The binder covered a patch of an ASCH domain-containing protein from Sphingomonadales that was made largely of loops, with arginines, glutamines and aromatic side chains scattered across it. All structures and binding effects described here were computed, not measured.

Target sequence: MKEGLLLANNDVLISIEPRFYDSIVSGEKTVELRRRAPRIAPGSRIWLYCKSPVATISAVCELRDSETLPVSDLWRRHGKQLAITKSEFDVYLQNRREATALLLNEVQTLENPVGLAQARSMRLNFQPPQFFMRLHNGCKLTTHLEHAIS

Starting binder, a 92-residue minibinder: NELQELIDILLDMLESGQFDDDEYNAIIRLIMNLLRQMKKLGQPFSRRIYRFLYMYFYNYNGGEPENYEFNDDAIDEFLEFFEDEFLDYLFQ

Predicted starting complex, target first:
């Protein structure tokens, strides 16, 4: 157990394309697909940055579970919750034997979204992550985000 | 050499903080492609390049990098991983 982290700071940030962000908020997309397993523990809070032109951290959810499976099993089990076509799925995972499904739960939009410029004012050299970024407990951005929910 | 000089210019651009997320990631992709070319040519990476990759990996994992050792295999894995995740960024 990483007692020193208290893991109440298991918060992470991921970037999502606006159309898939819309699908997540609507509930159509409950699974996020990655080629490589990110080291995010189940139960972690996942903050969602909606990419340009929206350019805001505007939702939060929870990682219910993470599953690394053969590609065919991923489509069979989760294809309807990915909000992508089979063609997009096949291109994304070509030449891969396995990939990882992040099962998302408890999606909630923020009352006070945080824009890119605002995030940069709170964290030196802030850039939205291409894979994921940890949001450490006690830092200015993380504290602000916790208050932005309501 | 010219690859190193171009990368230094691009790193300067990243450090300026003047770009939105799409522009920033396009610059990152240019840097990564040039790093792949440098590896193909057997050109050594400068200390600045290693520091950039180290900080990029640190931000990627959000971890404590103090004991992480950065070797050629780790760099190859990063360059491959970056391209996979950059395709995610463009298409998802």
């Amino acid at each position: 157990m990483k007692e020193g982290l208290l893991l109440a700071n298991n918060d992470v940030l991921i970037s999502i394309e606006p159309r898939f962000y819309d699908s997540i908020v609507s509930g159509e997309k409950t699974v996020e697909l990655r080629r490589r397993a990110p080291r995010i523990a189940p139960g972690s809070r996942i903050w969602l940055y909606c990419k340009s032109p929206v350019a805001t951290i505007s939702a939060v959810c929870e990682l219910r579970d993470s599953e690394t499976l053969p590609v065919s099993d991923l489509w069979r089990r989760h294809g309807k919750q990915l909000a992508i076509t089979k063609s997009e799925f096949d291109v994304y995972l070509q030449n891969r034997r396995e990939a990882t499904a992040l099962l998302l739960n408890e999606v909630q939009t923020l009352e006070n979204p945080v824009g890119l410029a605002q995030a940069r004012s709170m964290r030196l050299n802030f850039q939205p992550p291409q894979f994921f970024m940890r949001l450490h407990n006690g830092c200015k951005l993380t504290t602000h985000l916790e208050h932005a929910i309501s | 050499n010219e690859l190193q000089e171009l990368i230094d210019i691009l790193l300067d651009m990243l450090e300026s903080g003047q770009f939105d997320d799409d522009e920033y990631n396009a610059i990152i992709r240019l840097i990564m492609n040039l790093l792949r070319q440098m590896k193909k040519l057997g050109q050594p990476f400068s200390r600045r390049i290693y520091r950039f990759l180290y900080m990029y990996f640190y931000n990627y994992n959000g971890g404590e990098p103090e004991n992480y050792e950065f070797n050629d295999d780790a760099i190859d894995e990063f360059l491959e991983f970056f391209e996979d995740e950059f395709l995610d960024y463009l298409f998802q």

The starting design served as the first lead, and each variant was built from the current lead and compared with it.

Leucine in place of Phe82, glutamate in place of Asp84 and phenylalanine in place of Tyr89 seemed to diminish predicted affinity. In the lead, these fourth-helix positions packed against the target's Gln130 and Lys51, and Asp84 formed salt bridges with its Arg36 and Arg96. The variant could not be placed reliably, leaving the cause open.

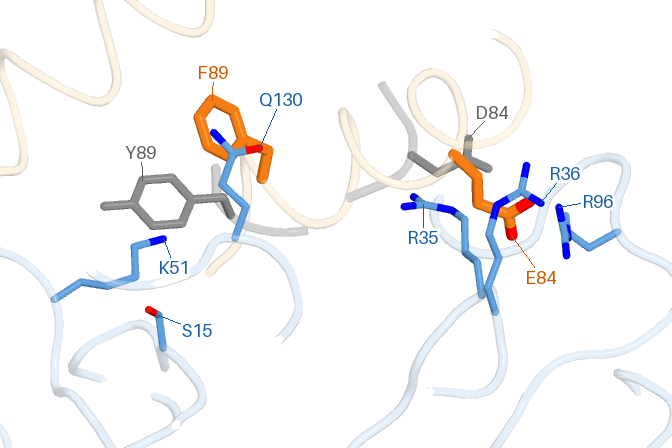
Phenylalanine in place of Tyr89 and glutamate in place of Asp84, overlaid on the lead's pose near the target's Arg36, Lys51, Arg96 and Gln130, with old side chains gray, new ones orange and target residues blue. Each close-up shows one of several predicted models, with close polar atoms joined by dashes; some don't hold up in repeat predictions, and the text doesn't count them.

Lysine in place of Tyr24, aspartate in place of Glu85 and leucine in place of Tyr89 appeared to impair modelled binding severely. The original residues had rested against the target's Gln127, Phe131, and Lys51 and Gln130, respectively. No trustworthy complex emerged to show which change mattered.

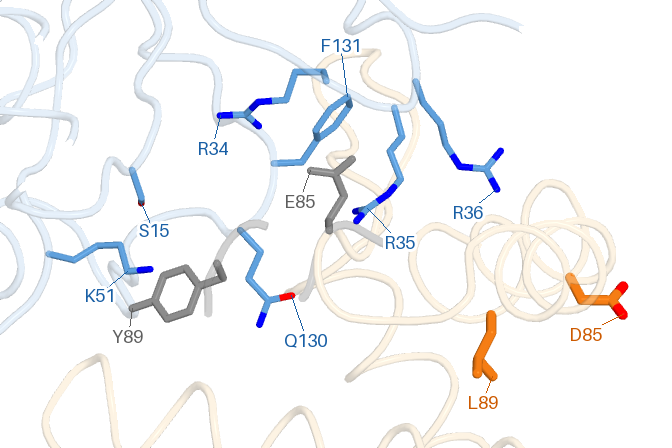
Leucine in place of Tyr89 and aspartate in place of Glu85, overlaid on the lead's pose near the target's Lys51, Gln130 and Phe131.

Asparagine in place of Asp21, isoleucine in place of Glu77 and leucine in place of Phe81 were a large predicted loss for binding. Asp21, in the second helix, had hydrogen-bonded to the target's Tyr49 and Ser52, and Phe81 had lain against its Arg36 and Phe131; Glu77 had no lasting contact. The variant's position was uncertain, but a neutral amide may have accepted those hydrogen bonds less well than a carboxylate.

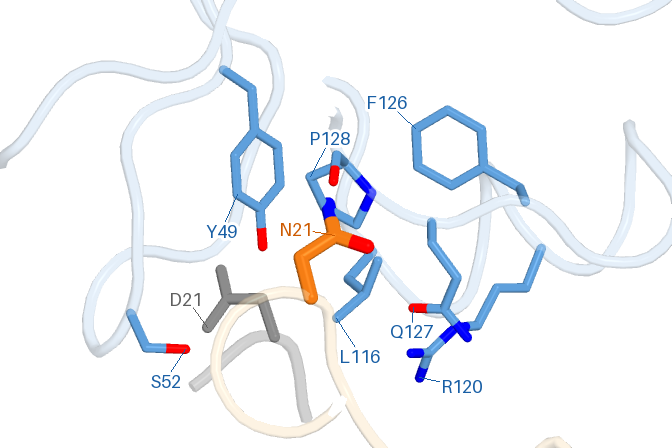
Asparagine in place of Asp21, overlaid on the lead's pose near the target's Tyr49, Ser52 and Pro128.

The variant with lysine in place of Tyr24, histidine in place of Glu85 and valine in place of Leu87 was, as modelled, a far weaker binder. Leu87 had only grazed the target's Arg35, and no dependable pose was found. Both variants carrying Lys24 had fared badly, possibly through repulsion from the target's nearby Arg120, though lysine was never tested alone.

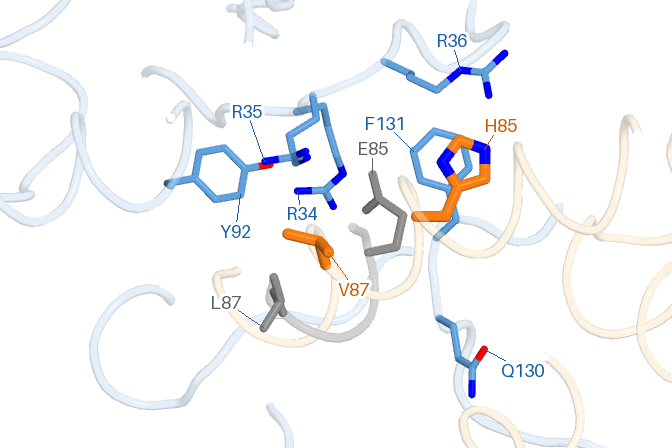
Histidine in place of Glu85 and valine in place of Leu87, near the target's Arg35, Tyr92 and Phe131.

With leucine in place of Asn59, computed affinity decreased. This third-helix asparagine had only brushed the target's Arg123, Phe132 and Met133, and the variant had no well-defined placement, so the contacts did not explain the loss.

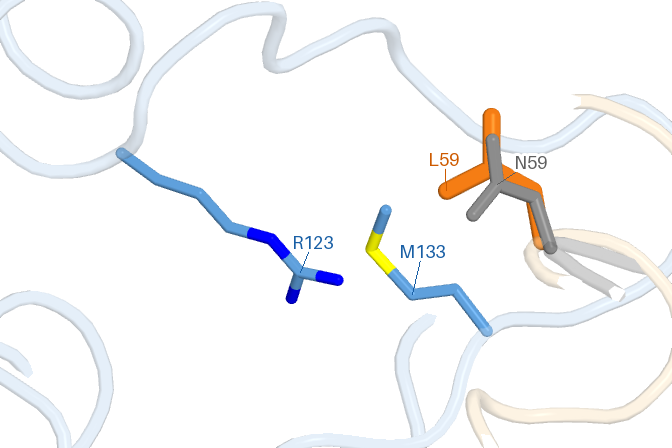
Leucine in place of Asn59, near the target's Arg123 and Met133.

With alanine in place of Tyr24, the complex was predicted to form more readily. The tyrosine had packed against the target's Gln127, which alanine scarcely reached. Instead, the binder's Ile28 settled against Gln127 and its Tyr58 against the target's His136, suggesting that removing the bulky ring let neighboring surfaces fit better. This variant became the current lead.

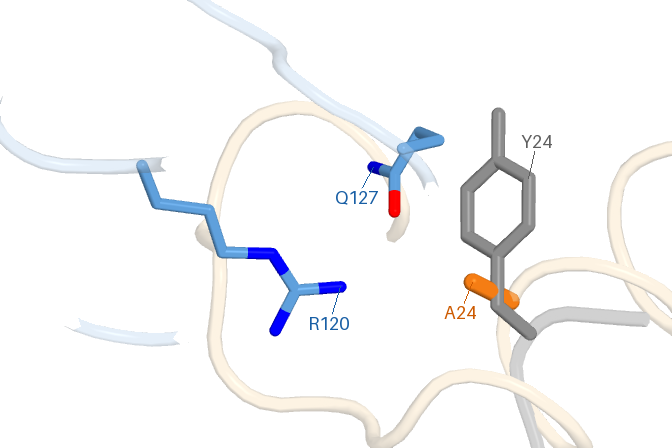
Alanine in place of Tyr24, near the target's Arg120 and Gln127.

Glutamate in place of Gln18, proline in place of Asn61 and methionine in place of Phe81 seemed to lower predicted affinity. Position 18 stayed out of regular contact, and Met81 kept the target's Arg36 but lost its Phe131. Pro61 packed against the target's His136 while the binder's Tyr58 left it, perhaps a poor exchange.

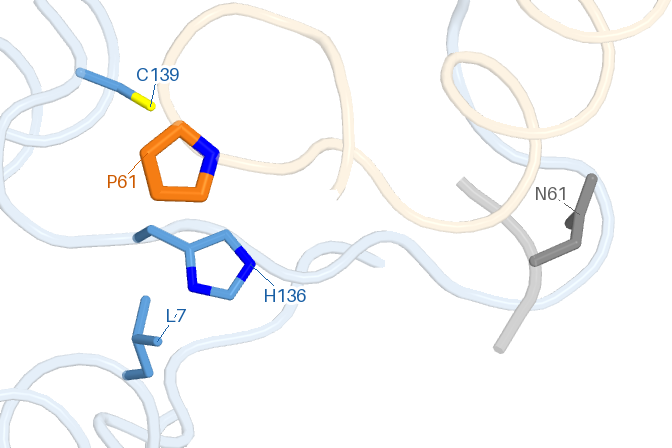
Proline in place of Asn61, with the lead overlaid on the new pose, near the target's Leu7, His136 and Cys139.

Methionine in place of Phe81, on its own, appeared to have no real effect on modelled binding, and the lead was kept. Contact with the target's Phe131 again disappeared, as did the salt bridge from the binder's Asp84 to Arg96, while the binder's Asn25 and Phe86 gained contacts. A flexible hydrophobic side chain against the target's Arg36 evidently sufficed, so the previous loss probably involved position 18 or 61.

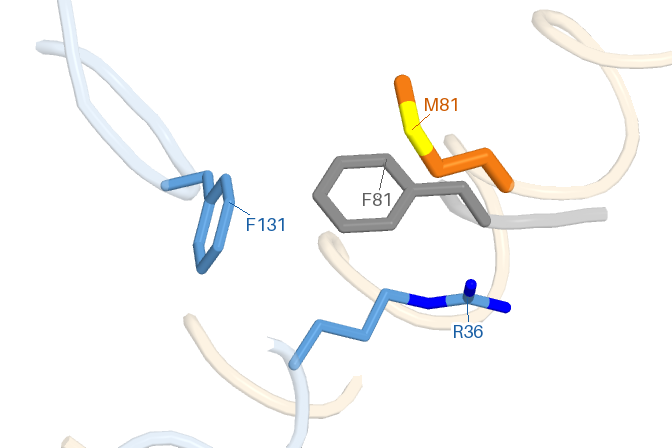
Methionine in place of Phe81, near the target's Arg36 and Phe131.

Leucine in place of Asp21 was a large loss for predicted binding. Although similar in size, leucine could not supply aspartate's hydrogen bonds to the target's Tyr49 and Ser52. No convincing pose remained, which suggested that this polar site anchored the binder.

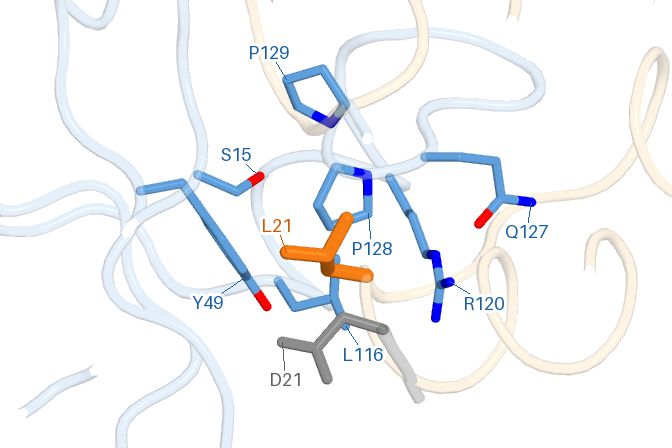
Leucine in place of Asp21, overlaid on the lead's pose near the target's Tyr49, Gln127 and Pro128.

The variant with tyrosine in place of Phe19, tyrosine in place of Glu77 and methionine in place of Phe82 was modelled as a weaker binder. Position 19 kept its backbone hydrogen bond to the target's Arg120, and Tyr77 only skimmed its Arg36. Met82 largely gave up the packing on the target's Gln130, and the binder's Asp84 lost Arg96. Since that salt bridge had been lost harmlessly before, the packing was the likelier cause.

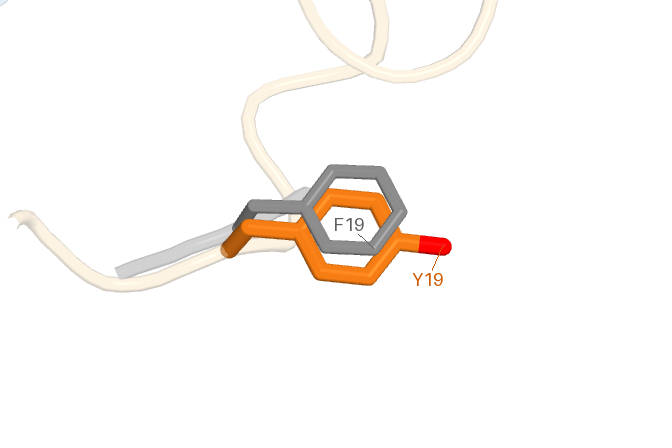
Tyrosine in place of Phe19, with no target residue close enough to be drawn.

With serine in place of Glu85, isoleucine in place of Leu87 and asparagine in place of Gln92, computed affinity increased greatly. Ser85 still lay against the target's Phe131, and Ile87 packed on its Arg35 and Tyr92, where leucine had hardly made contact. The terminal Asn92 kept a backbone hydrogen bond with the target's Glu17 and gave up one to Leu33, but gained packing on Glu32 and a hydrogen bond to Tyr92. The binder's Asn25 and Asp88 also added contacts. A snugger fit of the fourth helix was plausible, though no substitution could be credited individually. All three were carried forward in the new lead.

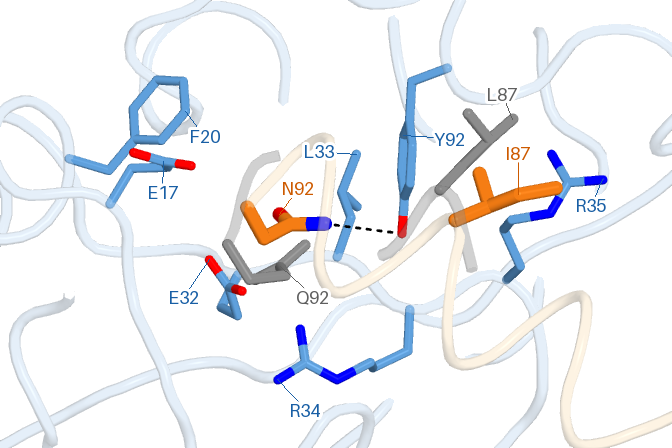
Asparagine in place of Gln92 and isoleucine in place of Leu87, near the target's Glu17, Glu32, Arg35 and Tyr92.

With asparagine in place of Glu80, threonine in place of Ile87 and isoleucine in place of Tyr89, the complex was predicted to form less readily. Asn80 lost a faint contact with the target's Arg36. Thr87 traded packing on the target's Arg35 and Tyr92 for a hydrogen bond to Arg35, and Ile89 lost the backbone hydrogen bond to its Lys51. New polar contacts elsewhere apparently did not compensate.

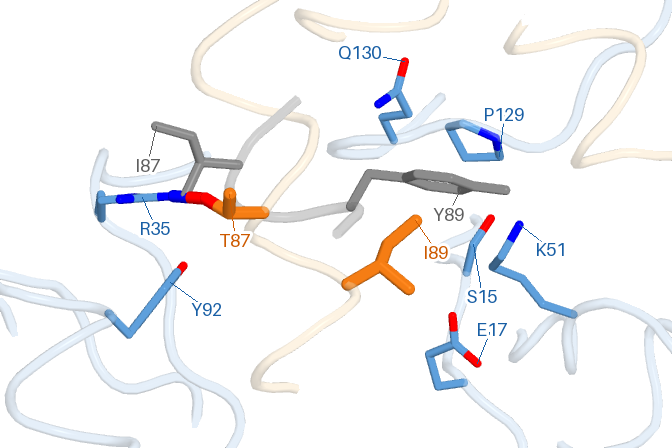
Isoleucine in place of Tyr89 and threonine in place of Ile87, near the target's Arg35, Lys51, Tyr92 and Gln130.

Serine in place of Asp21, serine in place of Tyr58 and tryptophan in place of Leu90 seemed to diminish predicted affinity sharply. The variant could not be positioned with confidence. Tyr58 had covered the target's His136 and Leu90 had been marginal, but losing the carboxylate beside the target's Tyr49 and Ser52 may have been enough.

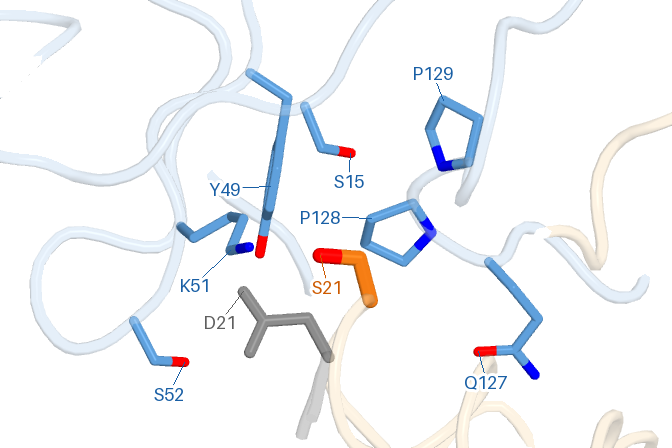
Serine in place of Asp21, overlaid on the lead's pose near the target's Tyr49, Lys51 and Ser52.

Tyrosine in place of Ala24, alanine in place of Ser85 and glutamine in place of Asn92 appeared to impair modelled binding. Tyr24 returned to the target's Gln127, Ala85 packed on its Gln130 and Phe131, and Gln92 swapped Glu32 and Tyr92 for Ser15, Arg34 and Gln130. The binder's Asn25 and Asn59 lost hydrogen bonds. The result fitted the earlier preference for alanine at position 24, without isolating it.

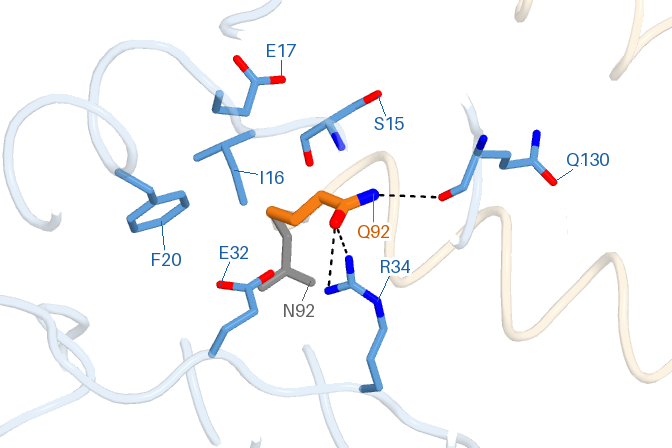
Glutamine in place of Asn92, near the target's Ser15, Glu17, Arg34 and Gln130.

Glutamate in place of Phe19, arginine in place of Asp84 and methionine in place of Asn92 were a heavy predicted loss for binding. Glu19 gained a salt bridge to the target's Arg120, but Met92 made only glancing contacts. Arg84 abandoned salt bridges with the target's Arg35, Arg36 and Arg96 and brought positive charge close to Arg36, probably the main penalty.

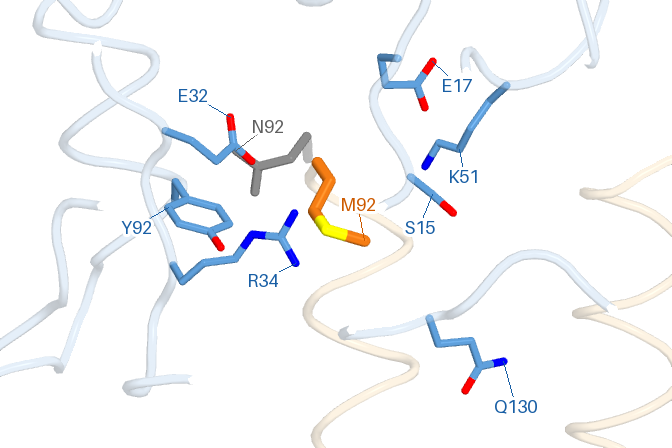
Methionine in place of Asn92, near the target's Glu17, Glu32 and Tyr92.

The variant with phenylalanine in place of Tyr89 was modelled as essentially no different as a binder, and the lead stood. The ring still packed on the target's Ser15, Lys51 and Gln130, and the backbone still bonded to Lys51, so the hydroxyl seemed dispensable. The binder's Asn25 and Ser85 lost contacts at no evident cost.

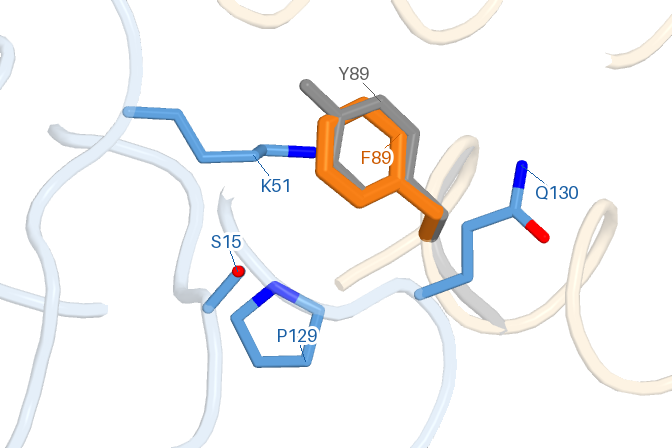
Phenylalanine in place of Tyr89, near the target's Ser15, Lys51 and Gln130.

With asparagine in place of Asp88, computed affinity decreased. The amide kept a hydrogen bond to the target's Tyr92 and gained others to its Arg34 and Gln130, but lost hold of Arg35. The binder's Asn25 and Ser85 lost the same contacts as in the neutral variant before, pointing instead to the removal of negative charge beside the arginines.

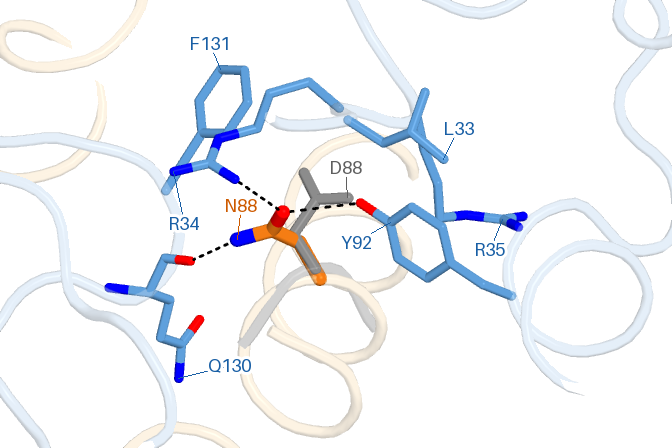
Asparagine in place of Asp88, near the target's Arg34, Arg35, Tyr92 and Gln130.

The best design overall carried alanine in place of Tyr24, serine in place of Glu85, isoleucine in place of Leu87 and asparagine in place of Gln92. It was predicted to bind far better than the start, with a confidently modelled interface.

Final sequence: NELQELIDILLDMLESGQFDDDEANAIIRLIMNLLRQMKKLGQPFSRRIYRFLYMYFYNYNGGEPENYEFNDDAIDEFLEFFEDSFIDYLFN

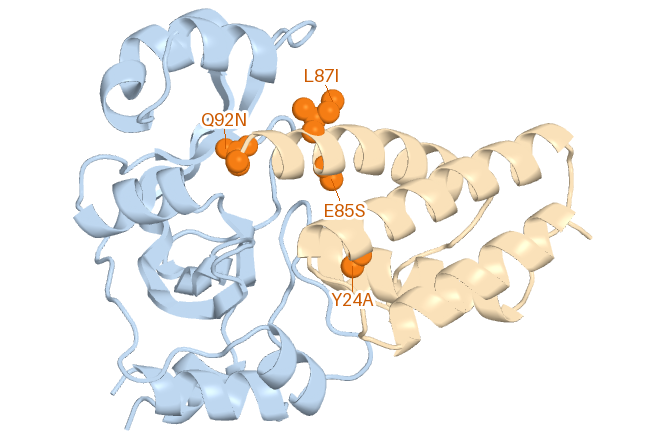
The final complex, with the target pale blue, the binder pale orange and side chains differing from the start as orange spheres.

The predictions favored aspartate at binder position 21, facing the target's Tyr49 and Ser52, and negative charge at 84 and 88, beside its arginine cluster. They preferred small alanine to tyrosine at 24, and asparagine to leucine at 59. Along the fourth helix, position 81 accepted phenylalanine or methionine, and 89 either tyrosine or phenylalanine; less directly, the results supported phenylalanine at 82 against the target's Gln130. Ser85, Ile87 and Asn92 were favored as a set. The changes to avoid were replacing Asp21, neutralizing Asp88 and, probably, putting positive charge near the target's arginines.